# Nanobody recognition of the phosphohistidine phosphatase SixA

Target, bacterial SixA: MKKLHLIRHAKSSWADSAIADIDRPLNQRGLAACKIMAPQIVKAGCRFEAVFCSPALRAQSTIEQINQALSPQNITWQVDPDLYTFEAQALLRWCHRLNDDLSEVVIVGHNNALTDLINQLGDQPIENLPTCGYAQLAFSGSTWQSLKANSGELVSFLKPKMFN

Starting nanobody, numbered sequentially along the chain: QVQLVESGGGLVQPGGSLRLSCAASRSIYIYYYTGWYRQAPGKERESVASHFFRGYTYYADSVKGRFTISRDNAKNTVYLQMNSLKPEDTAVYYCTTYDDTEAELSWGQGTQVTVSS

Here is the predicted structure of the unmutated complex.
């Protein structure tokens, strides 16, 4: 059995036009959403055992804020340049390269790659994974290479709005 | 609210070295994100190097292998070591950091680097 835990980075700012996209920071709403979502993601069964994060500032800041909200759990993560992608097919190919010794993986990434991947792999469509949203997909296969269209169950789908 | 002060700029010959410093008024800025940007006359400001929480670093292709970002926690200072300087490195260098209390990037005033024979 394999599980994907998918987190879209929290809401970011476009206020500073001098900043490259990769360096766009979270805004205040994004910071607040991380604090709201962190305990709910744990309640949904995410243990944060193998965490991979896009290098974008907004993605790294999201997992950083989640980690701070879950103190003293002390989450660690790897930054992977290949997770700075907006395309589901690239994200799926990344998943296919995962070590099969990993049974559960957390990805902190971007739309529309995440939304499209959930809809491609899962058994229940979603309209959109919002910023700081969480989805859990479960697969009965024993390898990451076996992930394909309609091979997963959408076990959980959480949005910040649910927990105002 | 956060103050960033760059220093260490100056005039240097091609092939020379400089070390830029960015002192922050609050130590927590060093933990999250510090970036170095530069702006040459008539050009847009561009990313040069970044230091993310727990040590991830990013370098623009034009400076890889020549520039190194680092930090000194005791001095609350982030550095940019610039080696093998070229005329095209001539610019005003700005440091920036992410302030999660205000959820915005803060900028320093900049320090001039001039690479000229």
């Amino acid at each position: 059995m394999k599980k994907l835990h998918l987190i879209r980075h929290a809401k970011s700012s476009w206020a500073d036009s001098a900043i490259a996209d990769i360096d766009r920071p979270l805004n205040q709403r994004g910071l607040a959403a991380c604090k709201i979502m962190a305990p709910q993601i744990v309640k949904a069964g995410c243990r944060f055992e193998a965490v991979f994060c896009s290098p974008a500032l907004r993605a790294q800041s999201t997992i950083e804020q989640i980690n701070q909200a879950l103190s003293p759990q002390n989450i660690t993560w790897q930054v992977d340049p290949d997770l700075y992608t907006f395309e589901a097919q690239a994200l799926l190919r990344w998943c296919h390269r995962l070590n099969d010794d990993l049974s559960e993986v957390v990805i902190v990434g971007h739309n529309n790659a995440l939304t499209d991947l959930i809809n491609q792999l899962g058994d229940q469509p979603i309209e959109n994974l919002p910023t700081c949203g969480y989805a859990q997909l479960a697969f009965s296969g024993s390898t990451w290479q076996s992930l394909k269209a309609n091979s997963g169950e959408l076990v959980s789908f959480l949005k910040p709005k649910m927990f105002n | 609210q956060v103050q960033l002060v760059e220093s260490g700029g100056g005039l240097v010959q091609p092939g020379g070295s400089l070390r830029l410093s960015c002192a922050a008024s609050r130590s927590i800025y060093i933990y999250y994100y510090t970036g170095w940007y530069r702006q040459a006359p008539g050009k847009e400001r561009e990313s040069v190097a970044s230091h993310f929480f727990r040590g991830y670093t990013y370098y623009a292709d034009s400076v890889k292998g020549r520039f190194t970002i680092s930090r000194d926690n005791a001095k609350n200072t982030v550095y940019l070591q610039m080696n093998s300087l070229k005329p095209e490195d001539t610019a005003v260098y700005y440091c920036t950091t992410y302030d999660d209390t205000e959820a915005e990037l803060s900028w320093g005033q900049g320090t001039q680097v001039t690479v000229s024979s």

Every structure here is computed, and every statement about binding is inferred from those predictions rather than measured.

1. The first mutant combines S50E in CDR2 with A103V in CDR3, and predicted binding is weaker than for the starting design. Originally, the binder's Ser50 lies at the edge of contact with SixA Asp23, while its Ala103 rests against the target's Asn27 and Gln28. The mutant cannot be placed with confidence. A glutamate near Asp23 might be repelled, and a branched valine might crowd its neighbors, but the two effects cannot be separated. The starting design remains the running best.

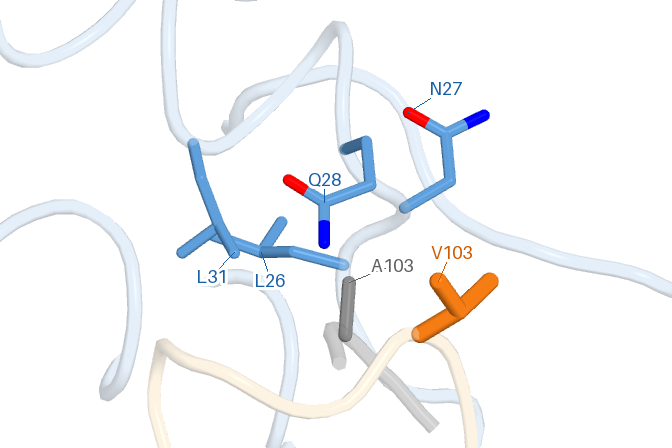
A103V laid onto the earlier pose near SixA Leu26, Asn27, Gln28 and Leu31, with the old side chain gray, the new one orange and target residues blue. Each close-up shows one of several predicted models, with close polar atoms joined by dashes; the discussion ignores those that don't recur across predictions.

2. Y56F, in CDR2, is predicted to be neutral. Phenylalanine keeps the tyrosine's contacts with SixA Pro55 and Val79 and also reaches Pro81. Elsewhere, binder Ser50 gains a hydrogen bond to the target's Asp23, and binder Trp107 loses its packing against the target's Ile19. The hydroxyl at position 56 appears dispensable, as suits a ring lying on a nonpolar patch. The mutation is not retained.

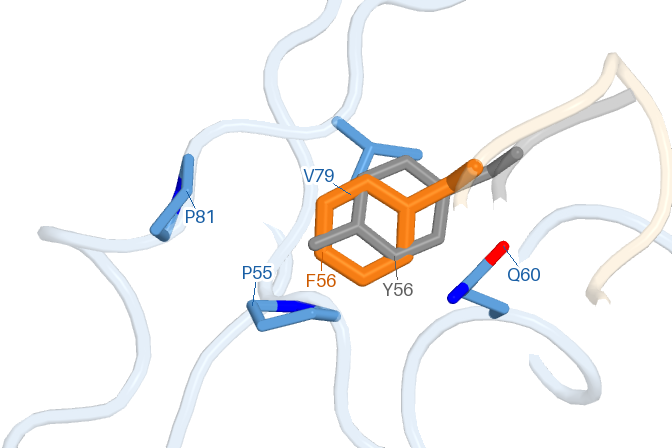
Y56F beside SixA Pro55, Gln60, Val79 and Pro81.

3. Y58I, also in CDR2, gives a large predicted gain. The tyrosine has no consistent contact with the target, whereas isoleucine packs against SixA Ile22, a helical residue. Pairing two aliphatic side chains plausibly shields nonpolar surface from water. The hydrogen bond from binder Ser50 to SixA Asp23 appears again, but it also accompanied the neutral Y56F, so the new packing is the likelier explanation. This mutant becomes the running best.

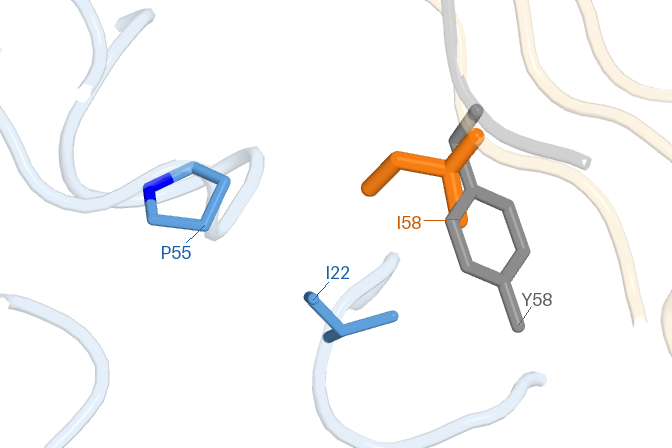
Y58I with SixA Ile22 and Pro55.

4. With Y56H in CDR2 and D100N in CDR3, the nanobody is much less likely to bind, by the model. The smaller, more polar histidine keeps contact with SixA Val79 but gives up Pro55. At binder position 100, aspartate only grazes the target's Gln28 and Leu31, and asparagine is similarly distant from Leu31 and Gln65. The binder's framework Ser47 gains a hydrogen bond to SixA Asp23. Poorer coverage of the nonpolar patch may account for the decline, although neither mutation is tested alone. Both are dropped.

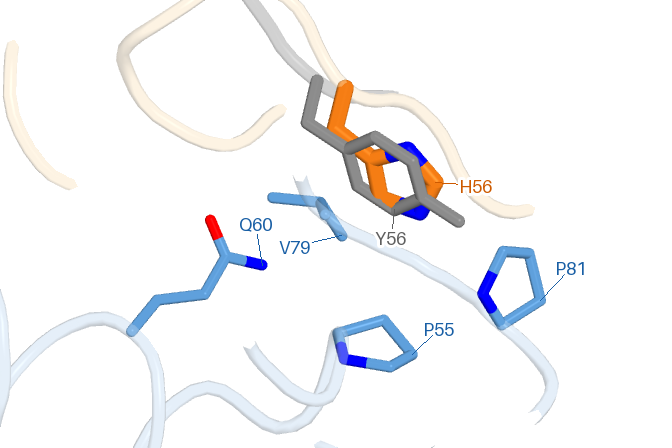
Y56H near SixA Pro55, Gln60, Val79 and Pro81.

5. F53Y in CDR2, together with A103Q, is predicted to destabilize the complex markedly. Binder Phe53 lies across SixA Gln60, Ser61 and Glu64, all on one helix, and against Trp77; tyrosine keeps only a marginal contact with Glu64. The new Gln103 packs against and hydrogen-bonds to SixA Gln28, but contact with Asn27 disappears, as does the bond from the backbone of binder Thr101 to Gln28. Either the added hydroxyl or the longer side chain at 103 could disturb a close fit. The running best is unchanged.

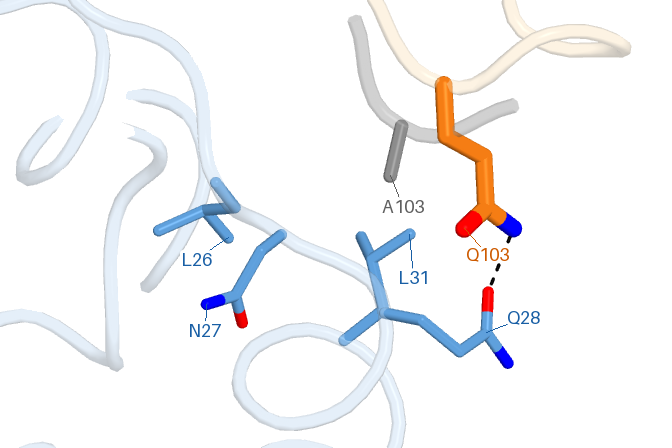
A103Q with SixA Leu26, Asn27, Gln28 and Leu31.

6. F53L leaves predicted binding about the same. Leucine still packs against SixA Glu64 but loses the ring's contacts with Gln60, Ser61 and Trp77. The contacts do not explain why this costs so little. An aromatic ring is apparently not essential here, and a nonpolar side chain of suitable shape may suffice. Phe53 is kept.

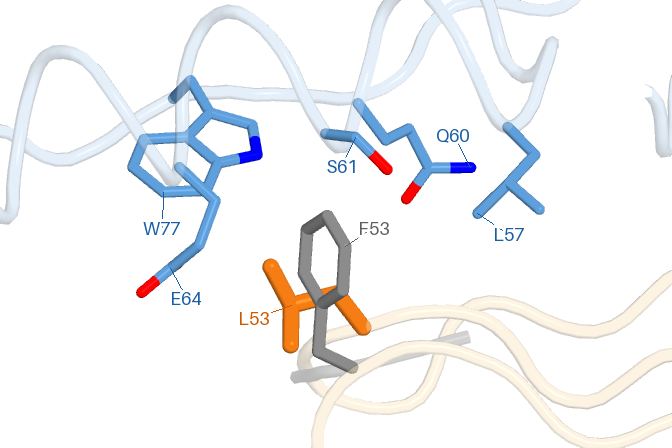
F53L among SixA Leu57, Gln60, Ser61, Glu64 and Trp77.

7. The CDR2 pair S50P and Y56L brings a predicted loss. Proline cannot reproduce the serine's hydrogen bond to SixA Asp23, and leucine touches the target's Val79 but not Pro55. Around Asp23, binder Tyr37 gains packing and Ser47 a hydrogen bond, while Tyr33 loses packing. Binder Ile58 shifts from SixA Ile22 to Pro55, and binder Phe53 leaves SixA Ser61. These scattered changes suggest that CDR2 sits differently, perhaps because proline constrains its backbone. Neither mutation is carried forward.

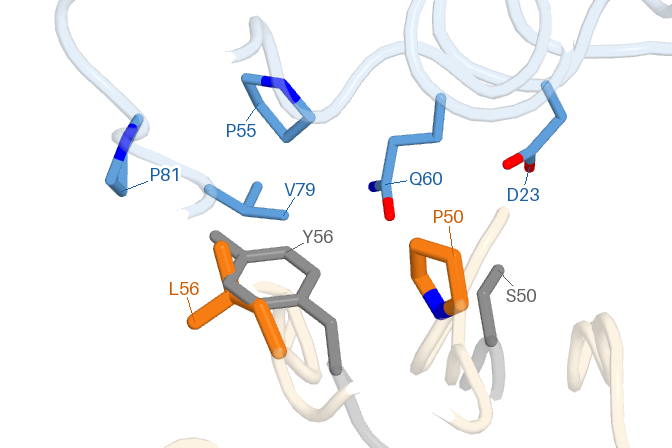
S50P and Y56L with SixA Asp23, Pro55, Gln60, Val79 and Pro81.

8. Y33A in CDR1, combined with D100N, is predicted to be strongly beneficial. Alanine gives up the tyrosine's hydrogen bond and packing with SixA Asp23 but still contacts Leu57. Where the binder's aspartate had only glancing contacts, Asn100 packs against and hydrogen-bonds to SixA Ser61, and its backbone bonds to Gln65. Binder Ser47 bonds to the target's Asp23, and binder Phe53 reaches the target's Leu57. In CDR3, the backbone bond to SixA Gln28 passes from Thr101 to Glu102, and Leu105 loses contact with SixA Pro25.

Removing a bulky ring may let the binder settle so that the neutral amide reaches the helix. D100N made no such bonds alongside Y56H, with Tyr33 present, so its effect seems to depend on context. Neither mutation can be credited alone, and both enter the running best.

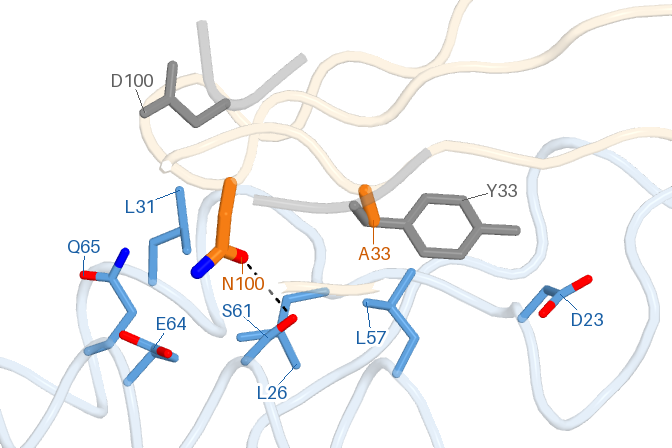
Y33A and D100N with SixA Asp23, Leu26, Leu31, Leu57, Ser61, Glu64 and Gln65.

9. R54W and Y56I, both in CDR2, make predicted binding far weaker. In the running best, binder Arg54 forms a salt bridge with SixA Glu64 and lies against Trp77, while binder Tyr56 covers the target's Pro55 and Val79. No reliable pose emerges for the mutant. It removes both a complementary charge and a flat ring, and either could matter. The pair is discarded.

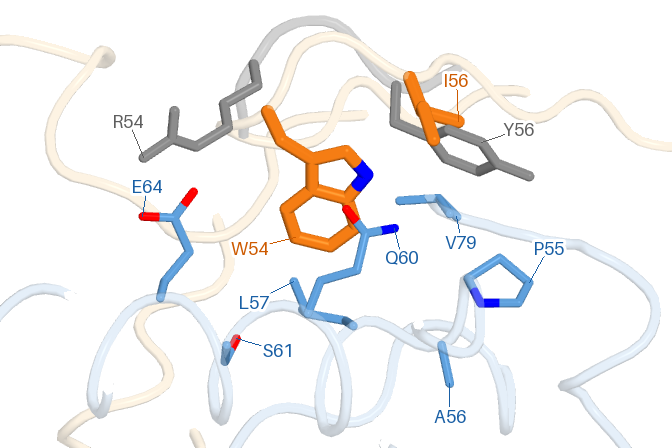
R54W and Y56I laid onto the earlier pose, with SixA Pro55, Ala56, Leu57, Gln60, Ser61, Glu64 and Val79.

10. Pairing F53H with Y98D, in CDR3, produces a large predicted loss. Beforehand, binder Phe53 covers SixA Leu57, Gln60, Ser61 and Glu64. Binder Tyr98 packs against the target's Pro25 and Leu57 and hydrogen-bonds to the backbone of Leu26. Both mutations put more polar groups at packed positions, and the model finds no convincing arrangement for the complex. The running best stands.

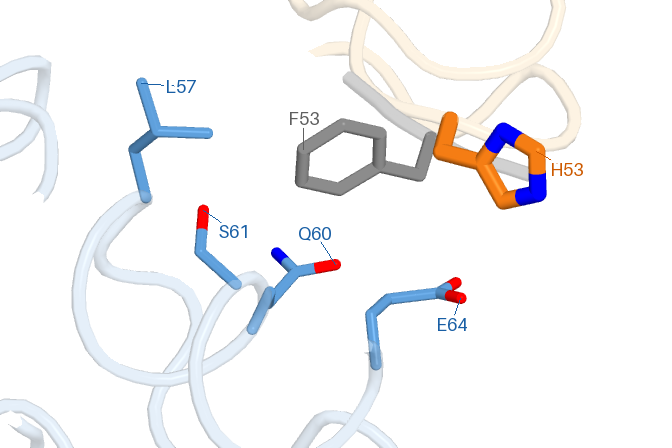
F53H laid onto the earlier pose, beside SixA Leu57, Gln60, Ser61 and Glu64.

11. Y98D alone is predicted to be highly deleterious. The pose is again uncertain, so this mutation is enough to upset the modelled complex without F53H. Aspartate is probably too short to span SixA Pro25 and Leu57, and burying its charge between nonpolar side chains would be costly. Tyr98 stays.

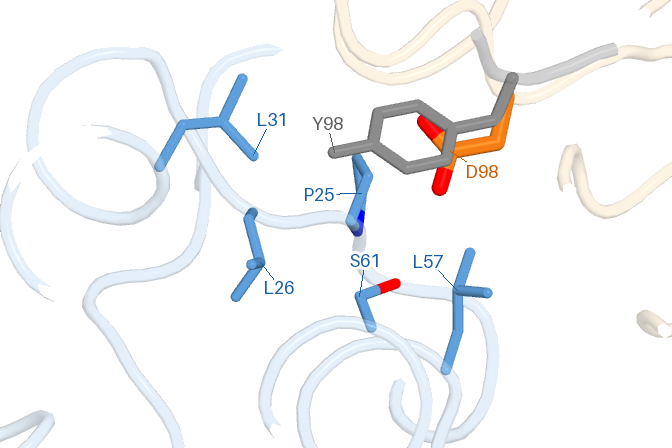
Y98D laid onto the earlier pose, near SixA Pro25, Leu26, Leu31, Leu57 and Ser61.

12. The CDR3 mutations Y98R and T101V leave the nanobody far less likely to bind, by the model. There is no dependable pose from which to read new contacts. Binder Thr101 only brushes SixA Leu31 in the running best, so suspicion falls mainly on position 98, although valine may contribute. The results with aspartate and arginine together suggest that this site accepts neither charge in place of the ring. Neither mutation is kept.

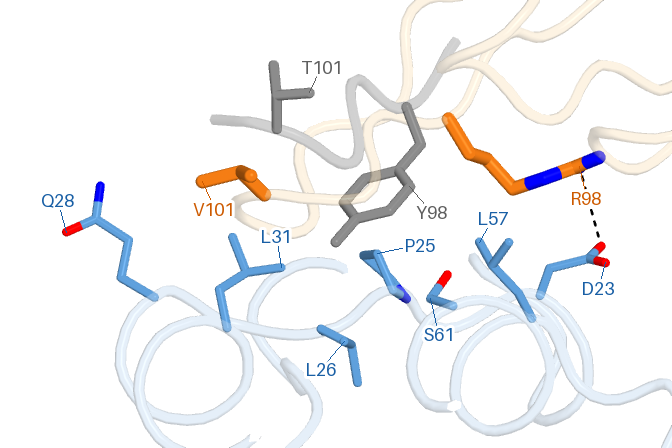
Y98R and T101V with SixA Asp23, Pro25, Leu26, Gln28, Leu31, Leu57 and Ser61.

13. For F53N with Y98F, predicted binding is weaker. Phe98 preserves the packing against SixA Pro25 and Leu57 but lacks the hydroxyl that bonded to the Leu26 backbone. Asn53 retains only a faint contact with the target's Glu64. In addition, binder Asn100 loses its packing on SixA Ser61 and its backbone bond to Gln65, and binder Ala103 leaves SixA Leu31. The milder decline than with charged residues at 98 fits a need for the ring, but the hydroxyl's value cannot be separated from the effect of F53N. The mutant is set aside.

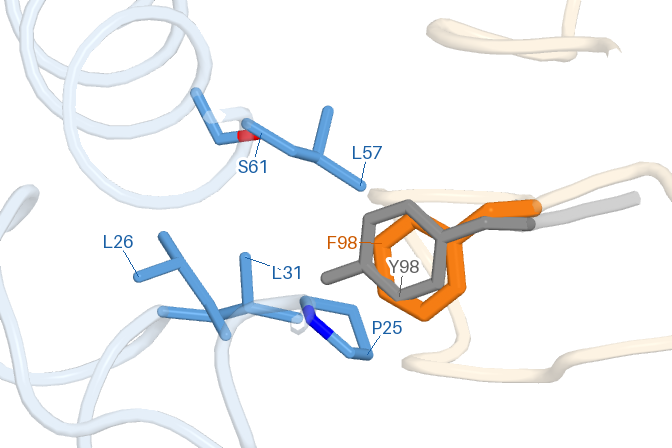
Y98F near SixA Pro25, Leu26, Leu31, Leu57 and Ser61.

14. The adjacent CDR2 mutations F52W and F53I are predicted to destabilize the complex greatly. Binder Phe52 packs against SixA Asp23 and Leu57; tryptophan keeps Leu57 but trades Asp23 for Pro55. Ile53 makes no lasting contact with the target. In CDR3, Tyr98 loses SixA Leu57, and Asn100 loses its Ser61 packing and its backbone bond to Gln65. Since leucine was tolerated at 53 in an earlier background, the trouble may be isoleucine's branching near the backbone, the bulk of tryptophan, or both. The two phenylalanines remain.

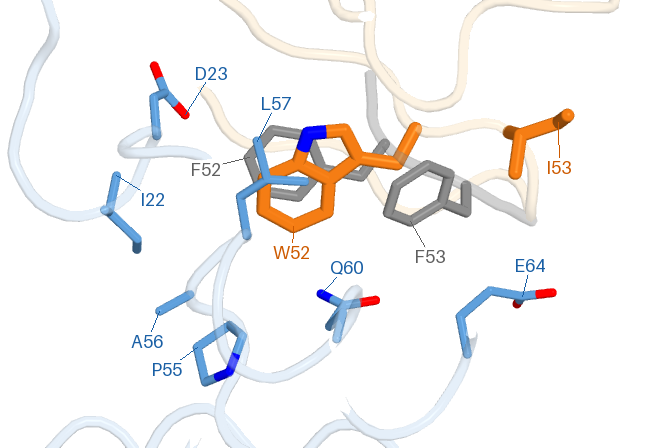
F52W and F53I with SixA Ile22, Asp23, Pro55, Ala56, Leu57, Gln60 and Glu64.

15. R54M is predicted to be deleterious. Methionine preserves the arginine's packing against SixA Trp77 but cannot form the salt bridge with Glu64. Because this is a single mutation, with no other contacts changing, it offers fairly direct evidence that the charge pair contributes to predicted binding. Arg54 is retained.

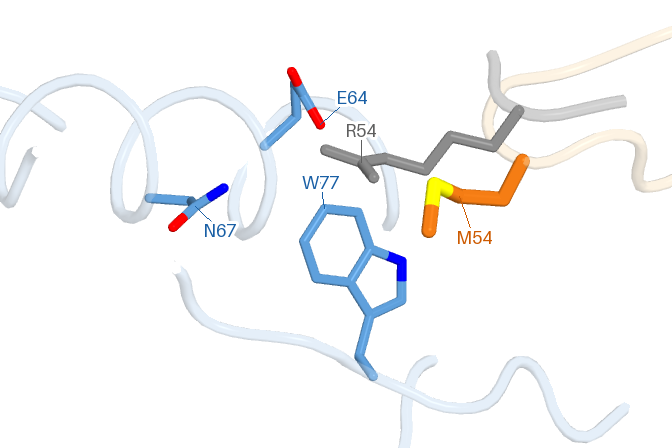
R54M beside SixA Glu64, Asn67 and Trp77.

16. N100D with A103G, both in CDR3, gives a large predicted loss. In the running best, binder Asn100 engages SixA Ser61 and Gln65, and binder Ala103 nestles against the target's Asn27, Gln28 and Leu31. The mutant's placement is uncertain. Aspartate cannot donate a side-chain hydrogen bond and brings a negative charge near SixA Glu64, while glycine removes a packing methyl group and may loosen the loop. Their shares are unresolved, and both are dropped.

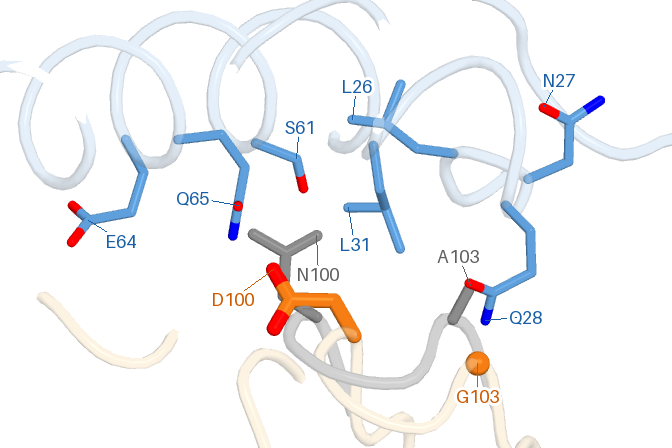
N100D and A103G laid onto the earlier pose, with SixA Leu26, Asn27, Gln28, Leu31, Ser61, Glu64 and Gln65.

17. Y29S in CDR1 and E102T in CDR3 together make predicted binding stronger. Neither tyrosine nor serine at binder position 29 contacts the target consistently, and Thr102 makes the same backbone hydrogen bond to SixA Gln28 as glutamate did. These contacts do not account for the gain, which could reflect loop conformation or the removal of a negative charge. Both mutations join the running best.

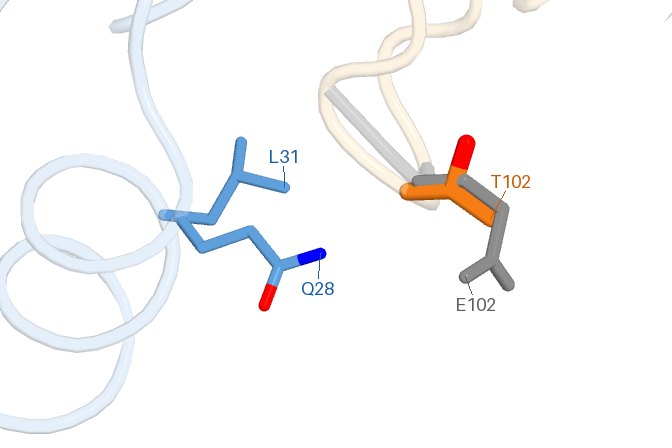
E102T near SixA Gln28 and Leu31.

This last mutant is the best design overall. It carries Y29S, Y33A, Y58I, D100N and E102T, has a confidently modelled interface, and is predicted to bind far more strongly than the starting nanobody.

Final nanobody: QVQLVESGGGLVQPGGSLRLSCAASRSISIYYATGWYRQAPGKERESVASHFFRGYTIYADSVKGRFTISRDNAKNTVYLQMNSLKPEDTAVYYCTTYDNTTAELSWGQGTQVTVSS

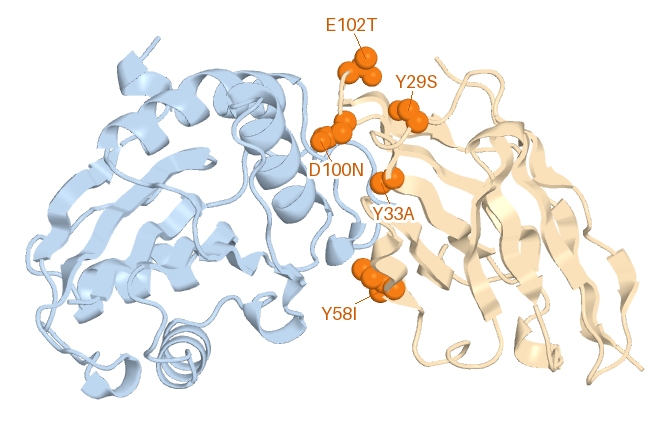
The final complex, with SixA pale blue, the nanobody pale orange and the side chains that differ from the start as orange spheres.

The predictions favor a binder that covers SixA's nonpolar patches with well-fitted side chains. Single mutations give the clearest support for Tyr98 against the target's Pro25 and Leu57, an aliphatic Ile58 against its Ile22, and a positively charged Arg54 opposite its Glu64. At binder position 56, tyrosine or phenylalanine suits SixA Pro55 and Val79. At 53, phenylalanine or leucine suits the helix bearing Glu64, with binder Phe52 packing alongside on Leu57.

Combined mutations favor a small Ala33 together with a neutral Asn100 that bonds to SixA Ser61 and Gln65, and they support keeping Ala103 beside the target's Gln28. Ser29 and Thr102 are favored as a pair, for unclear reasons. In the final model, the hydroxyls of binder Tyr37, Ser47 and Ser50 surround SixA Asp23, while binder Leu105 and Trp107, never varied, cover the target's Asp16 and Ile19.

The predictions argue against a charge at binder position 98 and against losing the charge at 54. More tentatively, since these were tried only in pairs, they disfavor polar residues or isoleucine at 53, tryptophan at 52, glutamate or proline at 50, histidine or aliphatic residues at 56, and side chains larger or smaller than alanine at 103.